# Side-chain recognition between a minibinder and macrophage migration inhibitory factor

The target, macrophage migration inhibitory factor from Anura: MPIFTLYTNVCQSAVPPSLMSDLCLLLEKAMDVPAKHFVISIHTDQQMTFGNTSDPCAVCSLHSIGKLGDPHNENYSKLLCDILNKKLHIPPERIYINFVQVKSGNVGWNSITMAKVDL

The starting design, a minibinder of 89 residues: NMNENVPKKQAEKEFDEVRKEARELQKIIEERGIADDNEAYIAFEFLLFLWASYYVPFKRNGKITKAKMKEFKREANKAIRLIKRLLAQ

Predicted structure:
């Protein structure tokens, strides 16, 4: 169930066509979760400031049932900042990533919640 | 051929093997009163996610491919081993 969301003021035309698949492969490997369980969304052309400037920036979230926390989040932060810097030219100091541990009962899927498992 | 379905009775048996392990871990977590911010609890939540993701479609469709069953067993067994290691600390 990992869900990665990217918001950036970078223009859509400056986003490499491969960024979506690159993020999926990076996170599949880093989180050790098969790619089929991911949702990734990228939102460009956002009206944003970071530190009262409109220079390139990003705010991201990674929601997941498990696979988050110490020491994993530091590794994810490094990998995500590196790829956004390389591919979108956003300085790492202008990237915030929210890591959000989600309880299975708070995730809806397939008209059920992930906690409604009869073991 | 990994695109072929697992025979339904065999698939049920393989799901049952994981279910038994998961039920035992659930009992231990409950009996010890392990809090929902504990690493072992969180790892168990991931196992529940795996279970729902593979078992629910199998029950709905009556079938699962050999590839998907192998993937499920691999990922579920990794999660079970992690939970056991965390509970042994």
């Amino acid at each position: 169930m990992p869900i990665f969301t990217l918001y950036t003021n970078v223009c859509q035309s400056a986003v490499p066509p491969s960024l979506m698949s690159d993020l999926c492969l990076l996170l599949e490997k880093a989180m050790d979760v098969p790619a089929k369980h991911f949702v990734i969304s990228i939102h460009t052309d956002q009206q944003m400031t970071f530190g009262n400037t409109s220079d390139p920036c990003a705010v991201c979230s990674l929601h997941s049932i498990g696979k988050l926390g110490d020491p994993h989040n530091e590794n994810y932060s490094k990998l995500l900042c590196d790829i956004l810097n390389k591919k979108l030219h956003i300085p790492p100091e202008r990237i915030y990533i929210n890591f959000v541990q989600v309880k299975s009962g708070n995730v809806g899927w397939n008209s059920i919640t992930m906690a409604k498992v009869d073991l | 051929n990994m695109n072929e379905n697992v025979p339904k009775k065999q698939a049920e048996k393989e799901f049952d093997e994981v279910r038994k392990e998961a039920r035992e871990l659930q009992k231990i977590i409950e009996e010890r009163g392990i809090a929902d911010d504990n690493e072992a609890y969180i790892a168990f939540e991931f196992l529940l996610f795996l279970w729902a993701s593979y078992y629910v479609p199998f029950k709905r469709n009556g079938k699962i491919t050999k590839a998907k069953m192998k993937e499920f067993k691999r990922e579920a067994n990794k999660a079970i081993r992690l939970i056991k290691r965390l509970l042994a600390q």

The site combines nonpolar side chains, including the target's Val33, Ile65, Trp109, Met114, Val117 and Leu119, with the charges of Asp32, Lys36, Lys67 and Lys103. The binder's second helix supplies most of the contacts. Its first helix meets the target's terminal Leu119, and its third lies beside the target's Asp32, Pro34 and Lys36. All structures and binding effects described here are computed predictions, not measurements.

## 1. Phe46Asp

With Phe46Asp in the second helix, predicted binding is far weaker than for the starting design. The original ring packs against the target's Val33 and Lys67, whereas the variant has no reliable placement on the target. Aspartate could in principle pair with a lysine, but it probably cannot replace the broad nonpolar surface of phenylalanine.

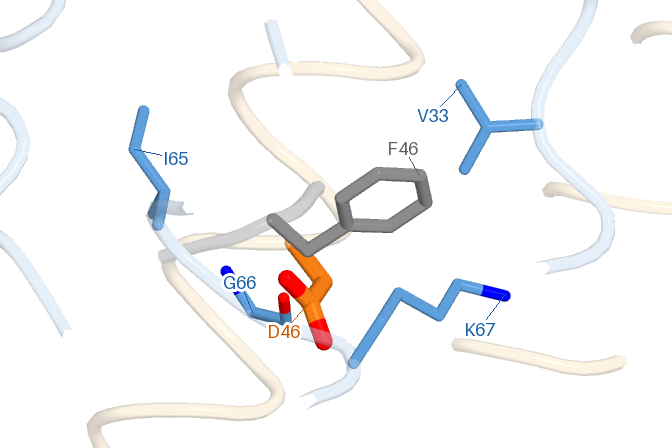
Phe46Asp beside the target's Val33, Ile65 and Lys67, with the old side chain in gray, the new one in orange and target residues in blue. In every panel, a dashed line is a polar contact in that particular model; a bond that most other predictions lack is treated as absent in the text.

## 2. Phe46Ser

Phe46Ser makes the modelled interface deteriorate sharply, leaving the bound arrangement uncertain. Serine is small, polar and neutral, so a negative charge is not needed for this position to suffer. The likelier common cause is loss of the ring's packing against the target's Val33 and Lys67.

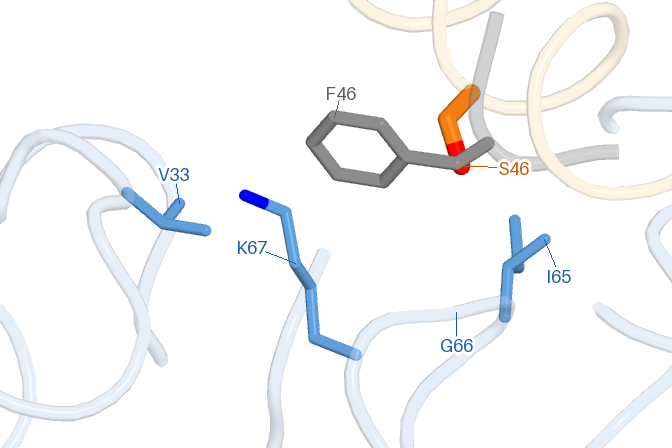
Phe46Ser near the target's Val33, Ile65, Gly66 and Lys67.

## 3. Arg23Asn

In the first helix, Arg23Asn gives much weaker predicted binding. Arginine lies against the target's Leu119 and hydrogen-bonds to its backbone; with asparagine, no dependable complex emerges. Asparagine can also donate hydrogen bonds, but it may lack the reach or the positive charge that suits the end of the target chain.

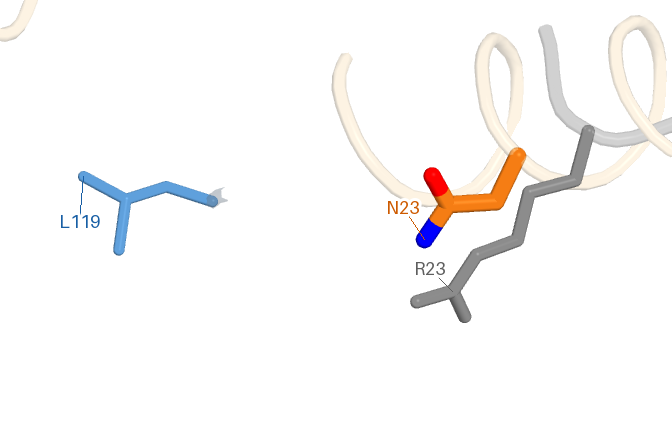
Arg23Asn next to the target's Leu119.

## 4. Phe46Lys

The modelled interface deteriorates greatly with Phe46Lys, and the binder's position is again unresolved. Lysine has a long hydrocarbon stem, but it offers no flat face to the target's Val33 and would bring a like charge toward Lys67. Acidic, neutral polar and basic replacements all fare poorly, which suggests a need for hydrophobic bulk.

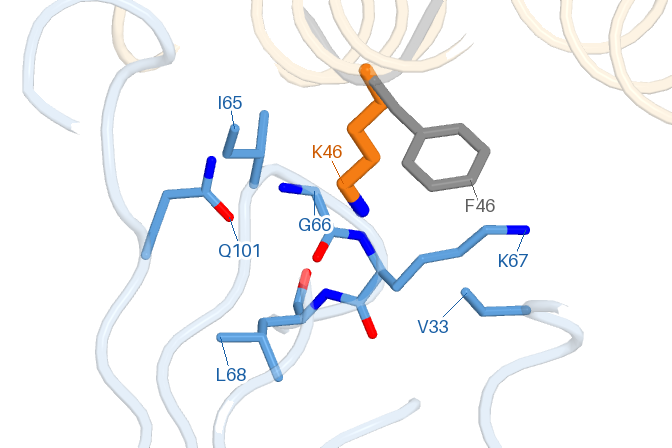
Phe46Lys, laid onto the earlier design's pose, among the target's Val33, Ile65, Lys67 and Gln101.

## 5. Ala52Ile + Tyr54His

Combining Ala52Ile + Tyr54His in the second helix leaves predicted binding far weaker. Beforehand, Ala52 touches the target's Val117, while Tyr54 rests on the target's Lys36 and His37 and hydrogen-bonds to the latter. The variant cannot be placed with confidence. Isoleucine may crowd a tight space, or histidine may fall short of the tyrosine's contacts; their effects cannot be separated.

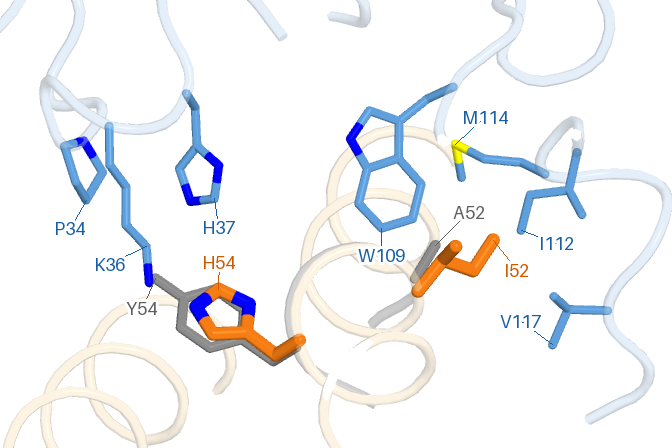
Ala52Ile + Tyr54His with the target's Lys36, His37, Met114 and Val117.

## 6. Arg19Tyr + Phe49Tyr

Under Arg19Tyr + Phe49Tyr, the modelled interface deteriorates severely, so the starting design remains the best design so far. Arg19, in the first helix, originally contacts the target's Leu119. Phe49, in the second, sits among the target's Met1, His37, Ile65 and Met114. No trustworthy bound structure is obtained for the variant, and either edit could be responsible.

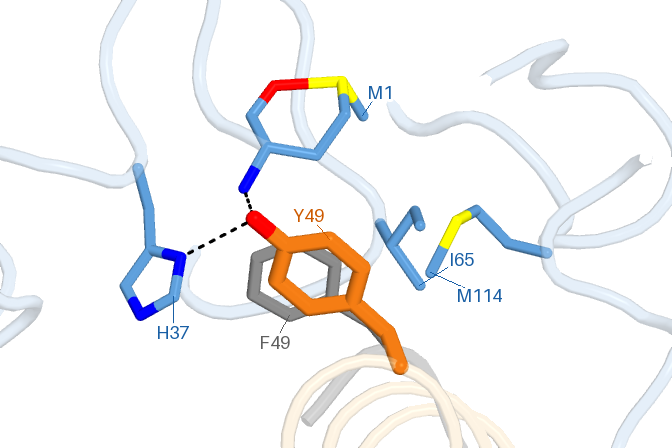
The Phe49Tyr edit amid the target's Met1, His37, Ile65 and Met114.

## 7. Lys68Asp

Lys68Asp, a charge reversal in the third helix, makes predicted binding far stronger. The original lysine only grazes the target's Lys36, whereas aspartate forms a salt bridge with it. Exchanging a possible repulsion for an attraction plausibly explains the large gain, and the binder's Glu71 already pairs with the same lysine. The edit is carried forward.

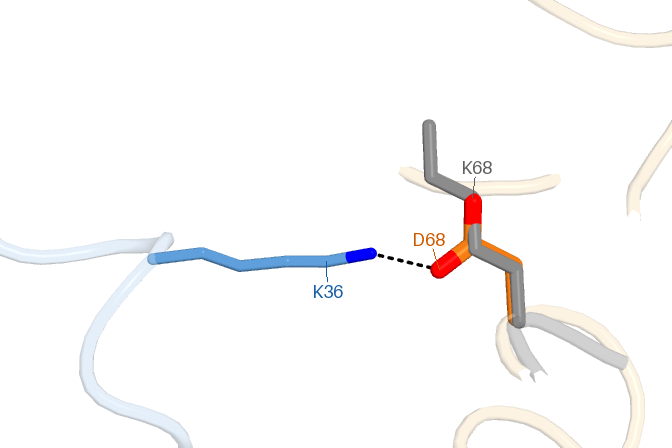
Lys68Asp beside the target's Lys36.

## 8. Ala52Leu

Predicted binding is weaker with Ala52Leu than for the best design so far, which now carries Asp68. Alanine and leucine both contact the target's Met114 and Val117, so the extra bulk finds no new packing partner. Meanwhile, the binder's Trp51 loses touch with the target's Leu119. A larger residue may displace the target's tail, a reading also compatible with the earlier variant containing Ala52Ile.

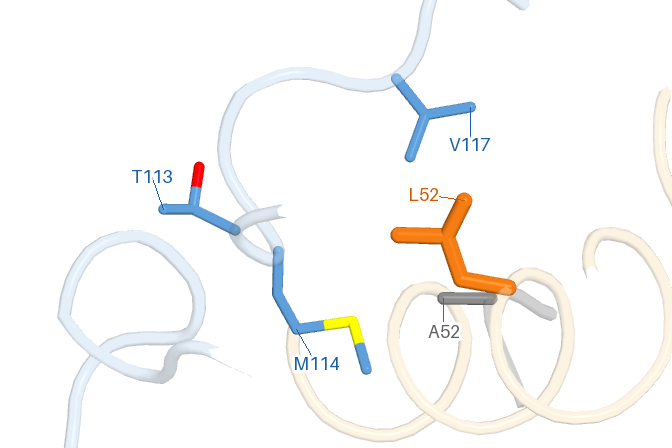
Ala52Leu near the target's Thr113, Met114 and Val117.

## 9. Phe49Tyr + Trp51Phe

The modelled interface deteriorates with Phe49Tyr + Trp51Phe, and neither edit is kept. Tyr49 retains the phenylalanine's packing partners and adds hydrogen bonds to the target's His37 and the backbone of Met1. Phe51 still meets the target's Val117 but no longer reaches Leu119, and the binder's Ala52 parts from the target's Met114. The added hydrogen bonds bring no net benefit, although this pair does not reveal which edit is costly.

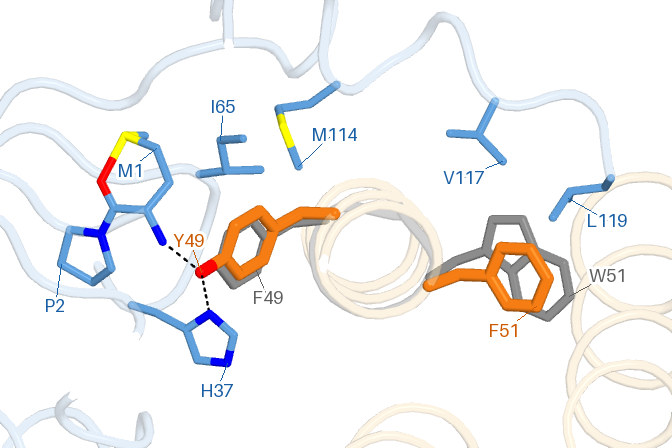
Phe49Tyr + Trp51Phe with the target's Met1, His37, Met114, Val117 and Leu119.

## 10. Asp36Glu + Trp51Leu

With Asp36Glu + Trp51Leu, the modelled interface improves, and both edits join the best design so far. In the binder's loop, Glu36 preserves the salt bridge to the target's Lys103, though without the aspartate's packing in this model. Leu51 keeps the contact with the target's Val117, while both it and the binder's Arg19 are now out of contact with Leu119. These losses do not explain the gain, and neither edit can be credited alone.

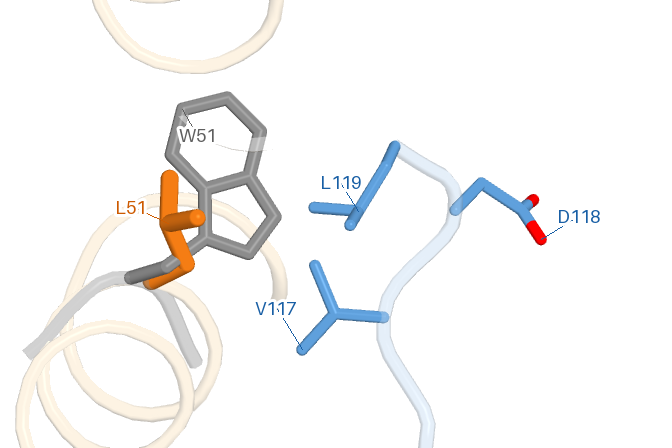
The Trp51Leu edit beside the target's Val117, Asp118 and Leu119.

## 11. Leu48Val

Leu48Val, in the second helix, leaves predicted binding about the same and is not adopted. Leucine packs against the target's Leu119, whereas the shorter valine merely brushes the target's Ser104, Met114, Ala115 and Val117. The leucine contact seems dispensable, perhaps because the binder's first helix also holds the target's terminal residue.

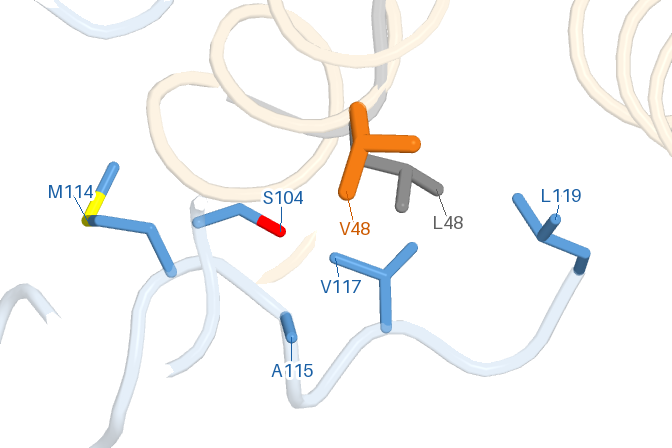
Leu48Val among the target's Ser104, Met114, Ala115, Val117 and Leu119.

## 12. Ala22Val

The modelled interface is about as good with Ala22Val as without it, so alanine stays. Either side chain in this first-helix position touches the target's Leu119. With valine, the binder's Arg19 gains packing against Leu119 and a hydrogen bond to its backbone, while the binder's Leu48 loses its contact there. The interactions appear to be redistributed without net advantage.

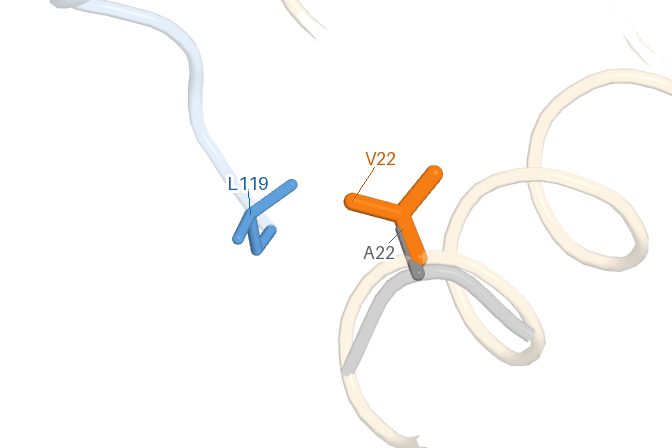
Ala22Val next to the target's Leu119.

## 13. Phe49Tyr

On its own, Phe49Tyr makes predicted binding far weaker. The ring still lies among the target's Met1, His37, Ile65 and Met114, and hydrogen bonds again form to His37 and the Met1 backbone. The contacts alone do not account for the loss. One possibility is that stripping water from the hydroxyl and fitting it into this space costs more than the bonds repay. That would be consistent with the setbacks in every variant containing Tyr49.

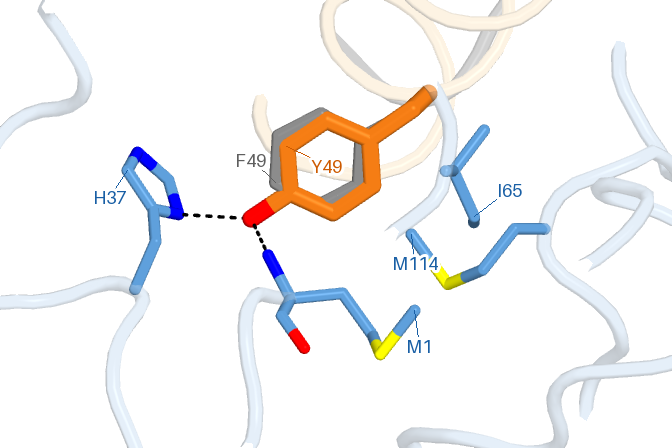
Phe49Tyr surrounded by the target's Met1, His37, Ile65 and Met114.

## 14. Ser53Val

Ser53Val has little effect on predicted binding and is not carried forward. Serine, in the second helix, only skims the target's His37, Trp109 and Met114. Valine packs against them, and the binder's Glu45 gains packing with the target's Ser104. Although a nonpolar side chain looks well suited to these neighbours, the closer contact yields no clear gain, for reasons the contacts do not show.

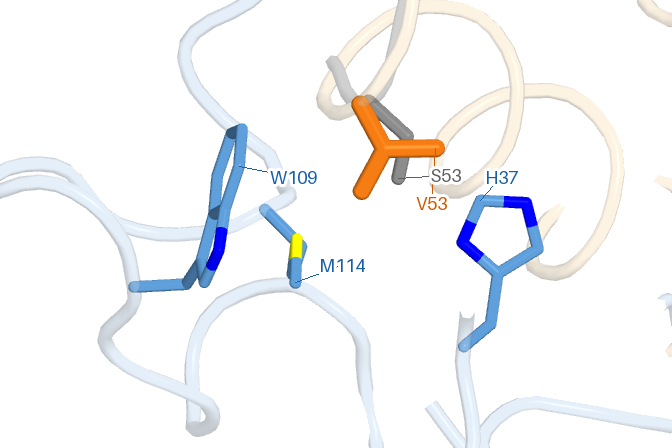
Ser53Val with the target's His37, Trp109 and Met114.

## 15. Arg60Ser

Predicted binding holds roughly steady with Arg60Ser, and arginine is retained. From the end of the second helix, Arg60 hydrogen-bonds to both the side chain and the backbone of the target's Asn110. Serine makes no lasting contact with the target. The lost bonds may be worth little because water can replace them, and because holding a flexible arginine in place carries its own cost.

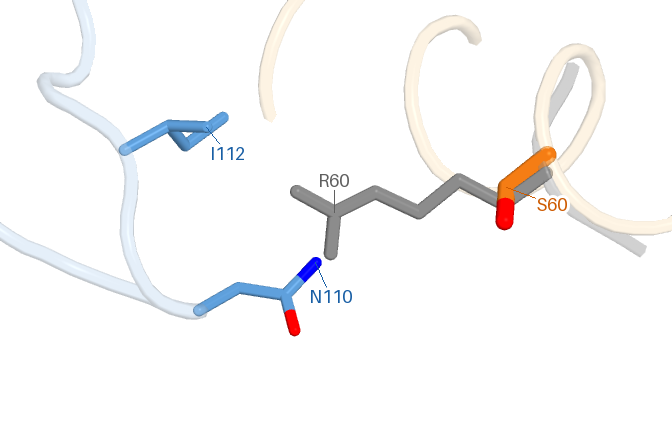
Arg60Ser near the target's Asn110 and Ile112.

## 16. Glu45Thr

Glu45Thr causes the modelled interface to deteriorate steeply. Glutamate reaches from the second helix to hydrogen-bond with the backbone and side chain of the target's Ser104. Threonine loses these bonds and makes only glancing contact with the target's Ile65. In contrast to the bonds from the binder's Arg60, these appear to act as an anchor, probably relying on the length of glutamate and its carboxylate.

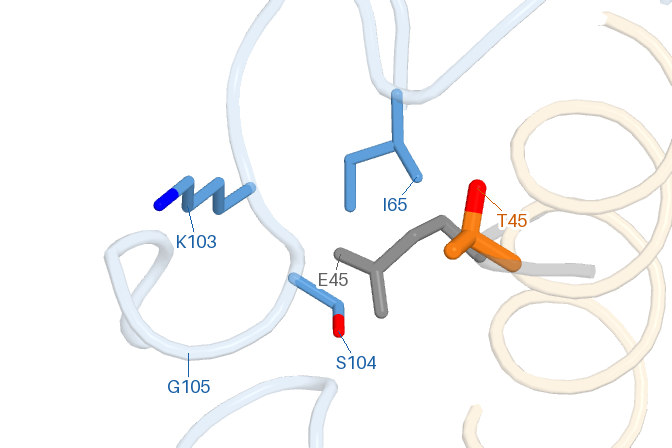
Glu45Thr beside the target's Ile65, Lys103, Ser104 and Gly105.

## 17. Glu75Leu

In the third helix, Glu75Leu gives stronger predicted binding and enters the best design so far. Glutamate rests on the target's Pro34 but puts a negative charge close to the target's Asp32. Leucine packs against both without that repulsion. The binder's Arg74 also gains a salt bridge to Asp32, and its Glu45 gains packing with the target's Ser104. Relief of the charge conflict is a likely source of the improvement.

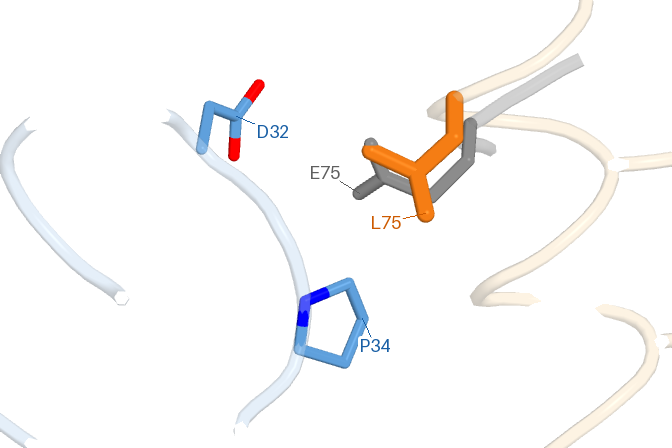
Glu75Leu next to the target's Asp32 and Pro34.

## 18. Leu51Ile

With Leu51Ile, predicted binding is essentially unchanged, and leucine remains. Leucine contacts the target's Val117, while its isomer reaches Leu119 as well. Restoring that contact brings no evident benefit, which agrees with its loss being tolerated in Asp36Glu + Trp51Leu.

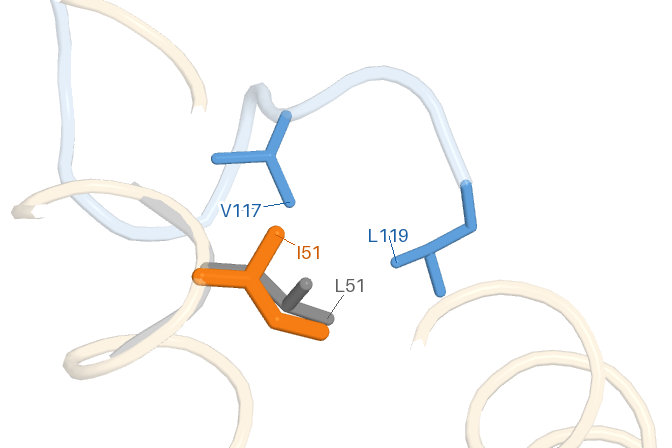
Leu51Ile beside the target's Val117 and Leu119.

## The final design

The best design overall carries Asp36Glu + Trp51Leu + Lys68Asp + Glu75Leu. Its predicted binding is far stronger than that of the starting design, and its interface is modelled with confidence.

Its sequence: NMNENVPKKQAEKEFDEVRKEARELQKIIEERGIAEDNEAYIAFEFLLFLLASYYVPFKRNGKITKADMKEFKRLANKAIRLIKRLLAQ

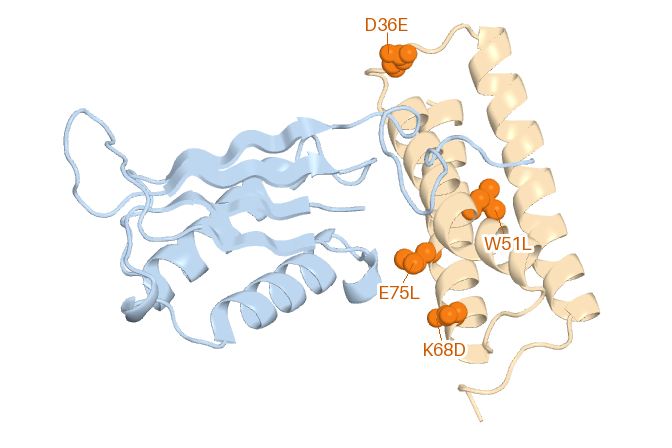
The whole final complex, with the target in pale blue, the binder in pale orange and the side chains that differ from the start as orange spheres.

## What this target wants from a binder

The predictions favor phenylalanine at binder position 46, against the target's Val33 and Lys67, and at position 49, among the target's Met1, His37, Ile65 and Met114. They also favor long polar anchors: Glu45 for the target's Ser104, and Arg23 for its terminal Leu119.

Along the third helix, the models prefer complementary charge. An acid at position 68 suits the target's Lys36, while a nonpolar residue at 75 covers the target's Pro34 and leaves Asp32 to the binder's Arg74 and Lys78. Glu36 and Leu51 are favored as a pair, with isoleucine serving about equally at 51. Binder positions 22, 48, 53 and 60 tolerate the replacements tried.

The predictions argue against polar or charged residues at binder position 46, a ring hydroxyl at 49, short side chains at 23 and 45, added bulk at 52, and like charges facing the target's Asp32 or Lys36.